Interviewer: The target is a MaoC family dehydratase from Pseudomonadota, possibly a single domain: MKAGDVIGPVKVDGIPTQTIRAWSGFLADPNPIHLDPAAVAAIGLGNQVISQGPLNLAIVMNLLTSNLGKVQIEQLESRFVGNVFAAEPLIAQGRICAVENDRVTCEATLEAEGRGPVITCTATLRVVP

The starting minibinder has 63 residues: MDDVVVILSKKSELMSILKLIAKIFEAVEIIEKSDDPEEREKAKKELEELIDELEERLEKRLQ

A model of the two together, with the target as the first chain:
């Protein structure tokens, strides 16, 4: 593992509508944009429900932990720059920015395929022995 | 509209919840895509445990 190494890209299947609706229950998040396409249409964002931010950020976490061996995420700085719609295919990718002993700094993005970035992220990781 | 920026450390409760979501997604992928029935069954048991833990953490947050 060294600075400049690429992480991914990994294509991720979109989250189906009924899964997004179930996650509203698990997360205690009753916002109607996660439940009802009409609520999304009412604010001019199309006709599909919008997935919850924590779900999308968890996809970025899995990119890092699945591709970098045994690591612990010590810090995430995340910028939510776009909505993710139900069933929308995603691309997760990243790059190692620095390696200092057991500490790794990464940048990562989640992109809606054909539409552009929805999350940009900087992560600080620790390599676990 | 302005971007939302969130900074999370390893000790934050939201980081713990995110780690559970990530593990749930990983377990679901194994259940759906693995060719090994023993691996799939192990992932199903893990998924049940992860969902139980997630619900417990969210109940504590709401108290």
């Amino acid at each position: 593992m060294k600075a400049g190494d690429v992480i991914g890209p990994v294509k991720v299947d979109g989250i189906p509508t009924q899964t997004i609706r179930a996650w509203s229950g698990f997360l205690a998040d009753p916002n109607p944009i996660h439940l009802d396409p009409a609520a999304v249409a009412a604010i001019g964002l199309g006709n599909q429900v919008i997935s919850q931010g924590p779900l999308n950020l968890a996809i970025v976490m899995n990119l890092l932990t699945s591709n970098l061996g045994k690591v612990q995420i010590e810090q995430l700085e995340s910028r939510f720059v776009g909505n993710v719609f139900a069933a929308e295919p995603l691309i997760a990718q990243g790059r190692i920015c620095a390696v200092e002993n057991d500490r790794v700094t990464c940048e990562a993005t989640l992109e809606a395929e054909g539409r552009g970035p929805v999350i940009t992220c900087t992560a600080t990781l620790r390599v676990v022995p | 509209m302005d971007d939302v920026v969130v900074i999370l450390s390893k000790k934050s409760e939201l980081m713990s919840i995110l780690k559970l979501i990530a593990k749930i997604f990983e377990a679901v992928e194994i259940i759906e895509k693995s060719d090994d029935p023993e691996e799939r069954e192990k992932a199903k048991k893990e998924l049940e445990e992860l969902i139980d833990e997630l619900e417990e953490r969210l109940e504590k947050r709401l108290q």

Where does it sit?

Designer: Its strand pairs with a target strand, and its two helices lie against a largely hydrophobic helical surface. All structures and effects here come from computational prediction of the interface, not measurement. Each trial replaces binder residues in the reference, the best design so far.

Interviewer: What does p.Ser9Asn + p.Glu26Lys do?

Designer: Computed binding goes up, making this the reference. On the first helix, Glu26 only grazes the target, whereas Lys26 meets target Asn62 and hydrogen-bonds to Thr65. Strand position 9 stays peripheral, so lysine's long, hydrogen-donating side chain may explain the gain, though neither replacement is isolated.

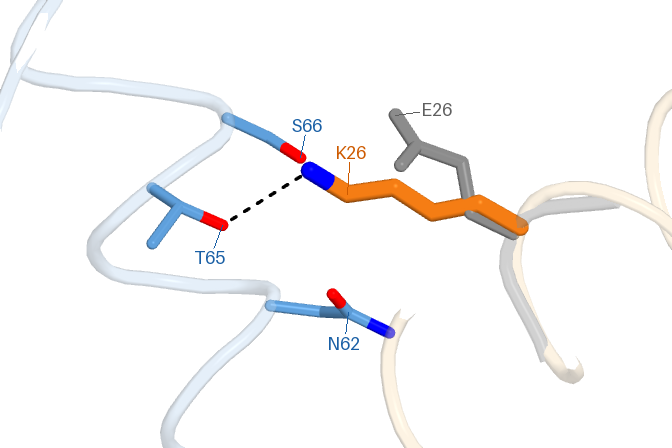
Replacement p.Glu26Lys, old side chain gray and new orange, with target Asn62, Thr65 and Ser66 in blue. Dashes in these pictures mark polar contacts in a single prediction; only those that persist from model to model count as bonds in the text.

Interviewer: And p.Ile21Leu + p.Leu54Ile?

Designer: It comes out far behind in the prediction. Leu21 keeps isoleucine's hydrophobic partners, but second-helix position 54 loses target Phe26, and binder Phe25 loses target Trp23. Side-chain branching may matter here.

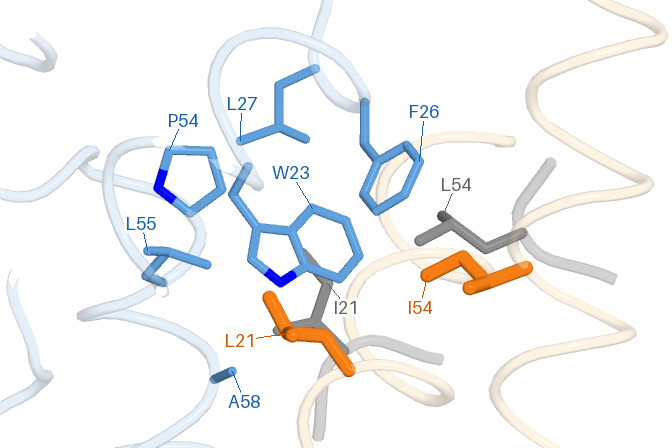
Replacements p.Ile21Leu + p.Leu54Ile near target Trp23, Phe26 and Leu55.

Interviewer: What about p.Met1Phe + p.Asp3Ser + p.Ile7Val + p.Lys26Arg?

Designer: Predicted binding holds level, so the reference stays. Phe1 reaches target Val81, Ser3 trades a salt bridge with target Arg79 for a hydrogen bond, and Arg26 bonds to target Asn62 instead of Thr65. Gains and losses may cancel.

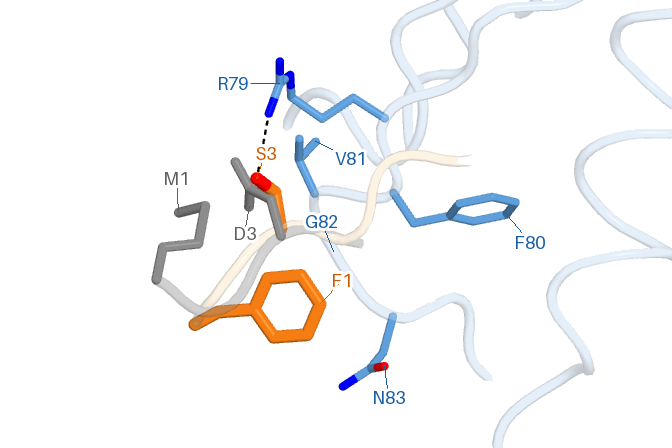
Replacements p.Met1Phe + p.Asp3Ser near target Arg79, Val81 and Gly82.

Interviewer: How does p.Leu18Gln + p.Ala22Val fare?

Designer: Computed binding drops sharply, and the binder cannot be placed reliably. In the reference, Leu18 rests on target Pro54, Leu57 and Met61, and Ala22 on target Ala58. Burying a polar amide or crowding that close fit could be responsible.

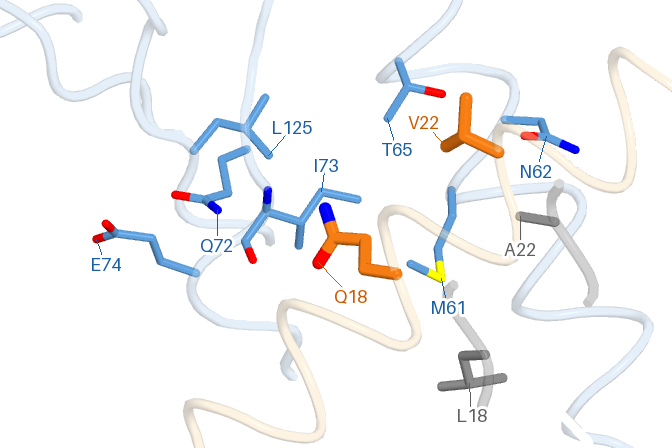
Replacements p.Leu18Gln + p.Ala22Val overlaid on the earlier pose, near target Met61 and Asn62.

Interviewer: And p.Val5Ala + p.Ile17Lys + p.Leu54Lys + p.Leu62Met?

Designer: The set is predicted to weaken binding. Ala5 still touches target Arg79, but Met62 leaves target Ala28, and Lys54 gives up target Trp23 while bonding to Phe26's backbone. Lost hydrophobic packing is a plausible cause.

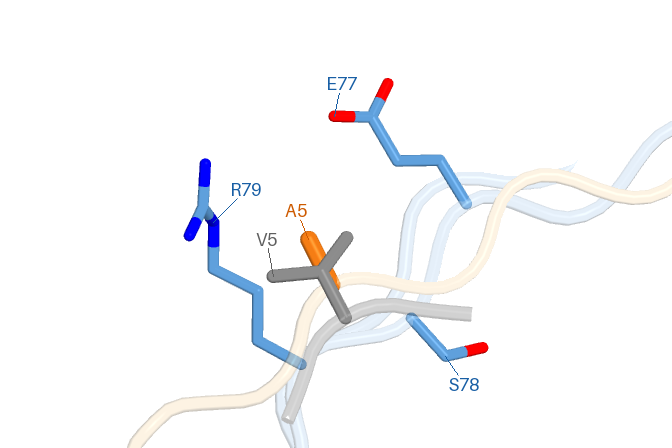
Replacement p.Val5Ala near target Arg79.

Interviewer: What happens with p.Ile7Val + p.Lys19Val?

Designer: The prediction hardly moves. Val7 keeps target Glu77 and adds Gln75, while Val19 lies against target Met61 as lysine does, suggesting that this contact needs no charge.

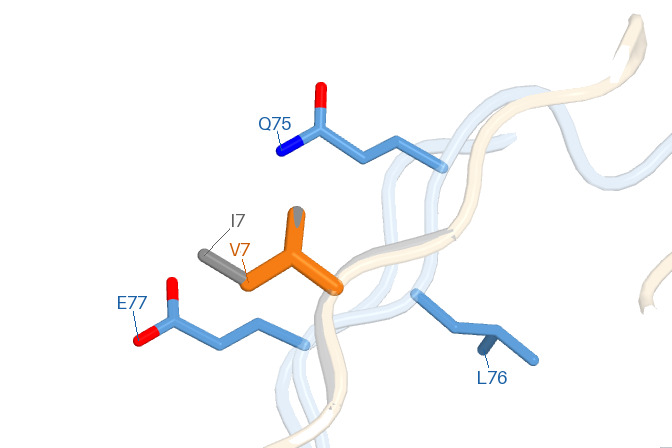
Replacement p.Ile7Val near target Gln75 and Glu77.

Interviewer: And p.Ile7Phe + p.Ile24Met?

Designer: Computed binding is about unchanged. Phe7 still meets target Glu77, and Met24 on the first helix retains target Trp23, so both positions seem to tolerate another hydrophobic shape.

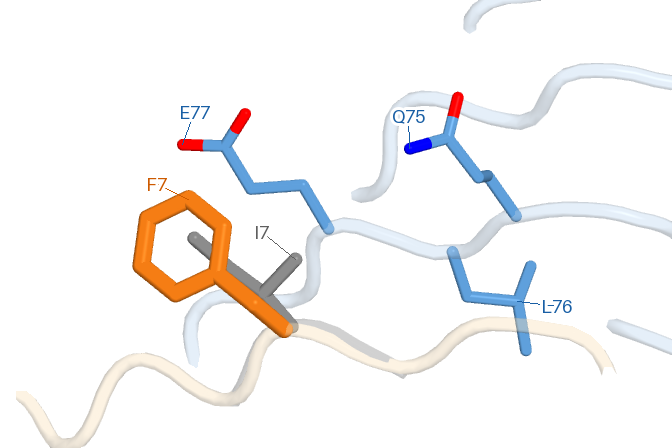
Replacement p.Ile7Phe near target Gln75, Leu76 and Glu77.

Interviewer: What of p.Asp3Glu + p.Arg61Asn?

Designer: It roughly ties in the prediction. The longer Glu3 preserves the salt bridge to target Arg79, and tail position 61 gives up only a glancing touch on target Leu27.

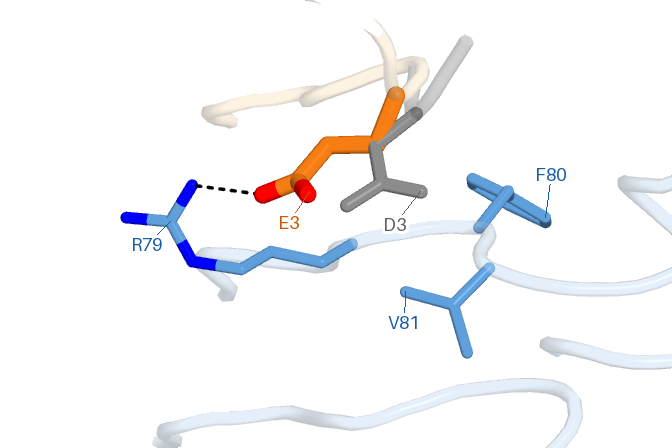
Replacement p.Asp3Glu near target Arg79 and Val81.

Interviewer: And p.Glu55Leu + p.Leu62Glu?

Designer: Modelled binding stays about level. Leu55 on the second helix settles against target Phe26, while Glu62 loses target Ala28, perhaps an even trade.

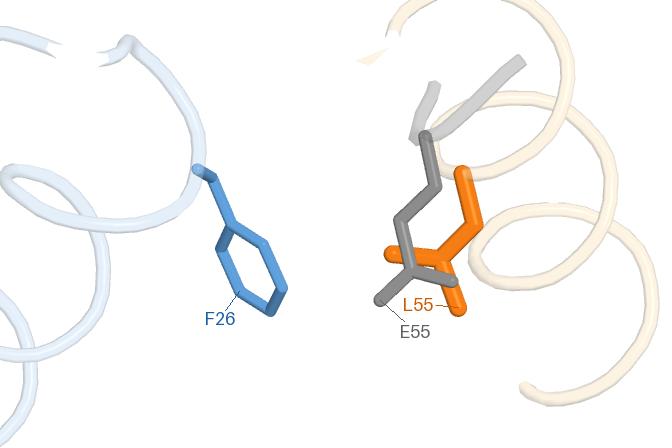
Replacement p.Glu55Leu near target Phe26.

Interviewer: How about p.Leu8Ile + p.Met15Val?

Designer: Computed binding goes down steeply. Ile8 keeps the backbone bond to target Leu76, but Val15 on the first helix loses methionine's contacts with target Ile73, Gln75 and Leu76. Valine is probably too short. Binder Lys10 also loses its salt bridge to target Glu74.

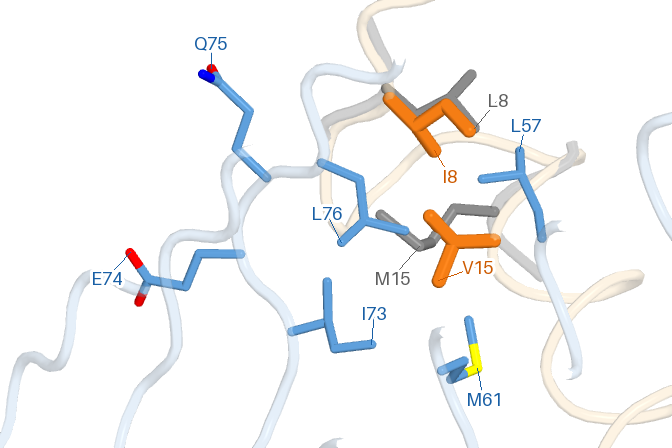
Replacements p.Leu8Ile + p.Met15Val near target Ile73, Gln75 and Leu76.

Interviewer: And p.Leu8Ile + p.Ile21Val + p.Leu58Val + p.Leu62Tyr?

Designer: There is little predicted difference. The smaller Val21 loses target Pro54 but keeps Trp23, Leu55 and Ala58. Positions 58 and 62 shed contacts as hydrogen bonds form elsewhere. Ile8 being tolerated here points toward Val15 as the previous trial's problem.

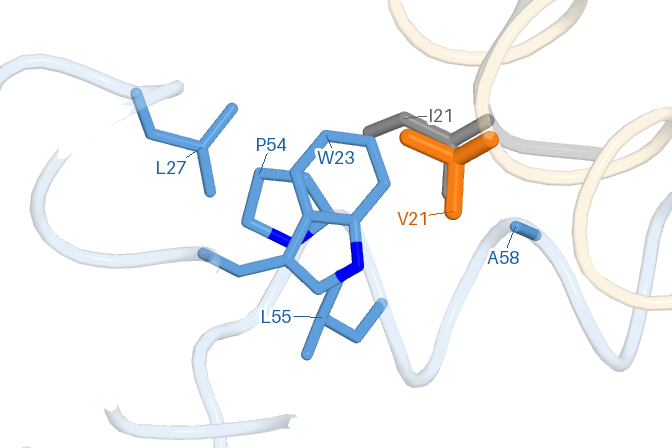
Replacement p.Ile21Val near target Trp23, Pro54, Leu55 and Ala58.

Interviewer: What does p.Met1Leu + p.Val6Met + p.Lys26Asp + p.Asp35Ser give?

Designer: It falls behind in the prediction. Met6 keeps valine's strand contacts, and positions 1 and 35 stay off the target. The short Asp26 loses the bond to target Thr65 and most contact with Asn62, making it the likeliest cause.

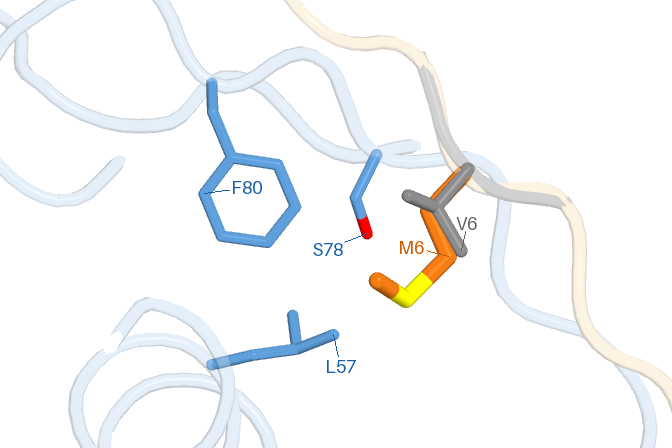
Replacement p.Val6Met near target Ser78 and Phe80.

Interviewer: And p.Lys10Glu + p.Leu58Pro?

Designer: This pair comes out ahead in the prediction and becomes the reference. Loop residue Glu10 keeps its backbone bond to target Glu74 but swaps a salt bridge for neighbouring like charges. Pro58 loses target Phe26 and Leu27. These contacts don't explain the gain.

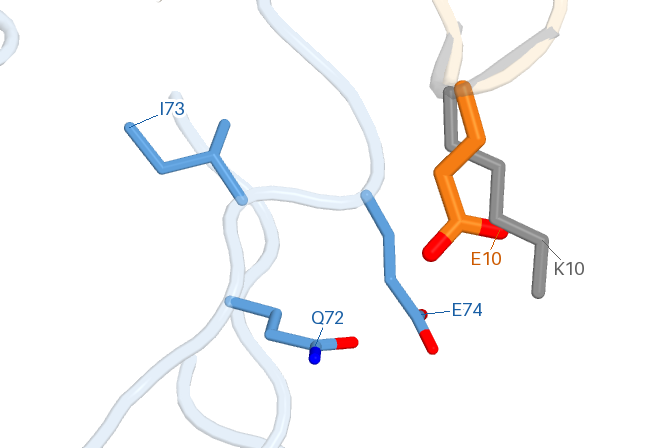
Replacement p.Lys10Glu near target Gln72 and Glu74.

Interviewer: What about p.Asp2Gly + p.Lys19Glu?

Designer: Computed binding barely shifts. Position 2 stays off the interface, while Glu19 keeps target Met61 and adds a hydrogen bond to Gln72, without evident benefit.

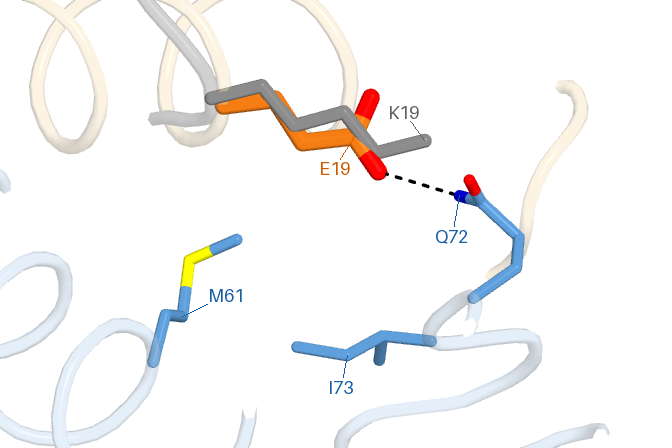
Replacement p.Lys19Glu near target Met61 and Gln72.

Interviewer: And p.Asp3Asn + p.Leu14Lys + p.Leu18Val + p.Phe25Leu?

Designer: Together they are predicted to strengthen binding, and all carry forward. Val18 exchanges target Pro54 for Ala58, and Leu25 keeps target Leu55 and Ala58 while releasing Ile15 and Ile59. Asn3 loses the salt bridge, Lys14 makes no lasting contact, and binder Lys26 bonds to target Thr65 rather than Ser66. Smaller hydrophobic residues may seat the helix better, but no replacement is isolated.

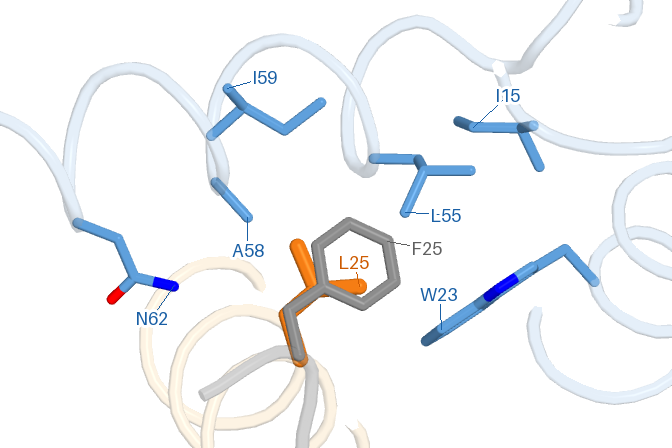
Replacement p.Phe25Leu near target Ile15, Leu55, Ala58 and Ile59.

Interviewer: How does p.Val4Gly + p.Val6Met + p.Glu29Asp + p.Leu62His do?

Designer: Computed binding goes down. The strand's backbone bonds survive, though glycine may loosen it. Leu62 now lies against target Pro54 and Phe80 in the reference, and the more polar His62 loses both, which may also contribute.

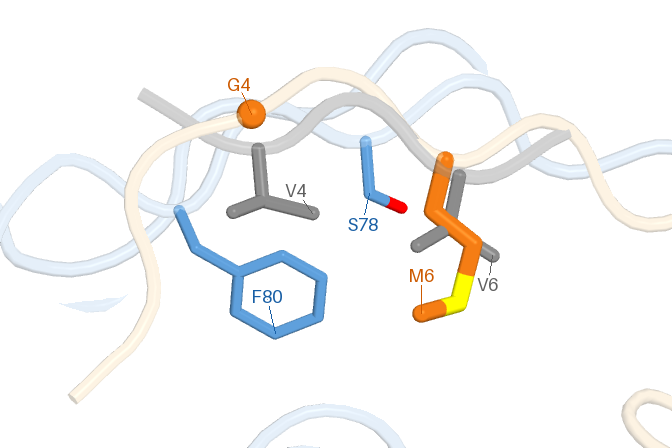
Replacements p.Val4Gly + p.Val6Met near target Ser78 and Phe80.

Interviewer: And p.Ile21Asn + p.Ala22Ile + p.Leu25Glu + p.Leu62Glu?

Designer: It lands far behind in the prediction, with no dependable placement. Binder Ile21 and Leu25 normally cover the hydrophobic patch around target Leu55 and Ala58. Polar groups probably suit it poorly, and Ile22 may crowd the helix.

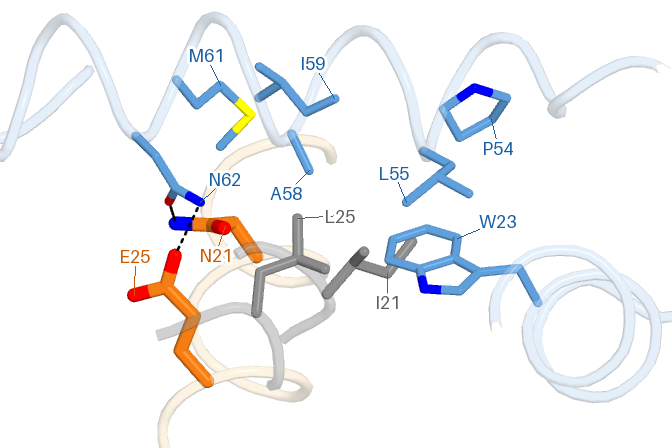
Replacements p.Ile21Asn + p.Leu25Glu near target Trp23, Leu55 and Ala58.

Interviewer: What of p.Met1Leu + p.Glu55Arg?

Designer: Predicted binding is much the same. Leu1 largely withdraws from target Gly82 and Asn83, while Arg55 leans on target Phe26 as glutamate does, suggesting that charge matters little there.

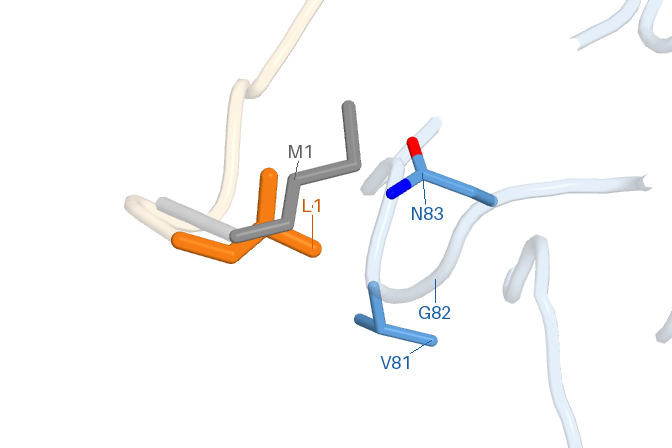
Replacement p.Met1Leu near target Gly82 and Asn83.

Interviewer: And p.Lys19Leu + p.Glu55Arg + p.Arg61Tyr + p.Leu62His?

Designer: These are predicted to weaken binding. Leu19 retains target Met61, but Arg55 only brushes target Phe26, and the tail rearranges. Tyr61 moves from target Asp29 to Pro54, while His62 leaves target Pro54 and Phe80 for backbone bonds with Leu27 and Ala28. Those bonds may not repay the lost leucine packing.

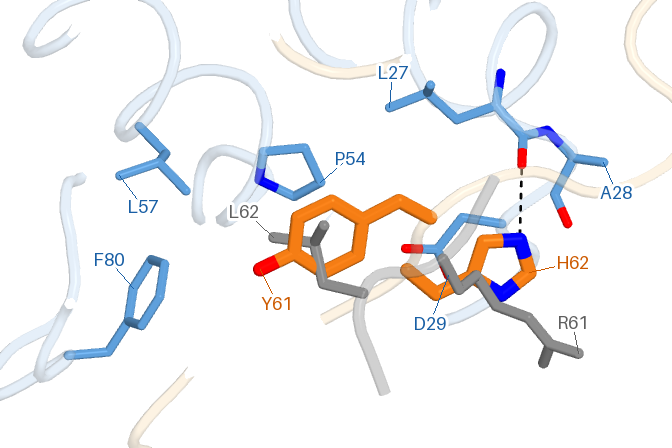
Replacements p.Arg61Tyr + p.Leu62His near target Ala28, Pro54 and Phe80, with the old binder overlaid on the new pose.

Interviewer: Which design is best overall?

Designer: The one carrying p.Asp3Asn + p.Ser9Asn + p.Lys10Glu + p.Leu14Lys + p.Leu18Val + p.Phe25Leu + p.Glu26Lys + p.Leu58Pro. It comes out far ahead of the start in the prediction, with a confidently modelled interface.

Its sequence is: MDNVVVILNEKSEKMSIVKLIAKILKAVEIIEKSDDPEEREKAKKELEELIDELEERPEKRLQ

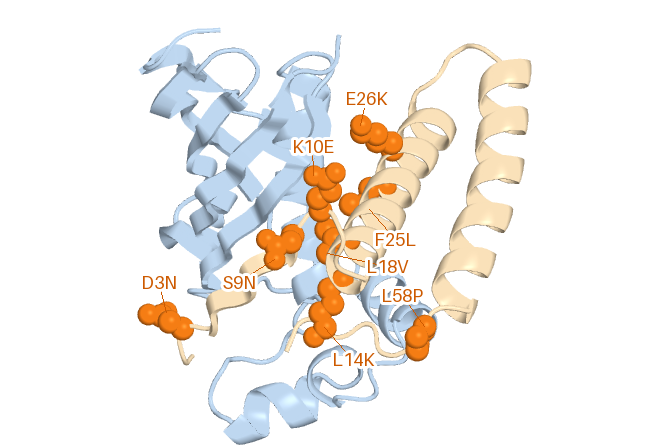
The final complex, target pale blue and binder pale orange, with side chains that differ from the start as orange spheres.

Interviewer: What does this target want from a binder?

Designer: The predictions favor a strand whose positions 4, 6 and 8 pair through the backbone with target Phe80, Ser78 and Leu76. On the first helix, they favor a long hydrophobic Met15, aliphatic residues at 18, 21 and 25, a small Ala22, and a long hydrogen-bond donor at 26. Further along, they favor Leu54 against target Trp23 and Phe26, and Leu62 once it reaches target Pro54 and Phe80. Binder positions 7 and 55 appear permissive.

Because the replacements come in groups, the cautions are inferences. The predictions disfavor polar residues at binder positions 18, 21, 25 and 54, extra bulk at 22, a shorter side chain at 15, and an acid at 26.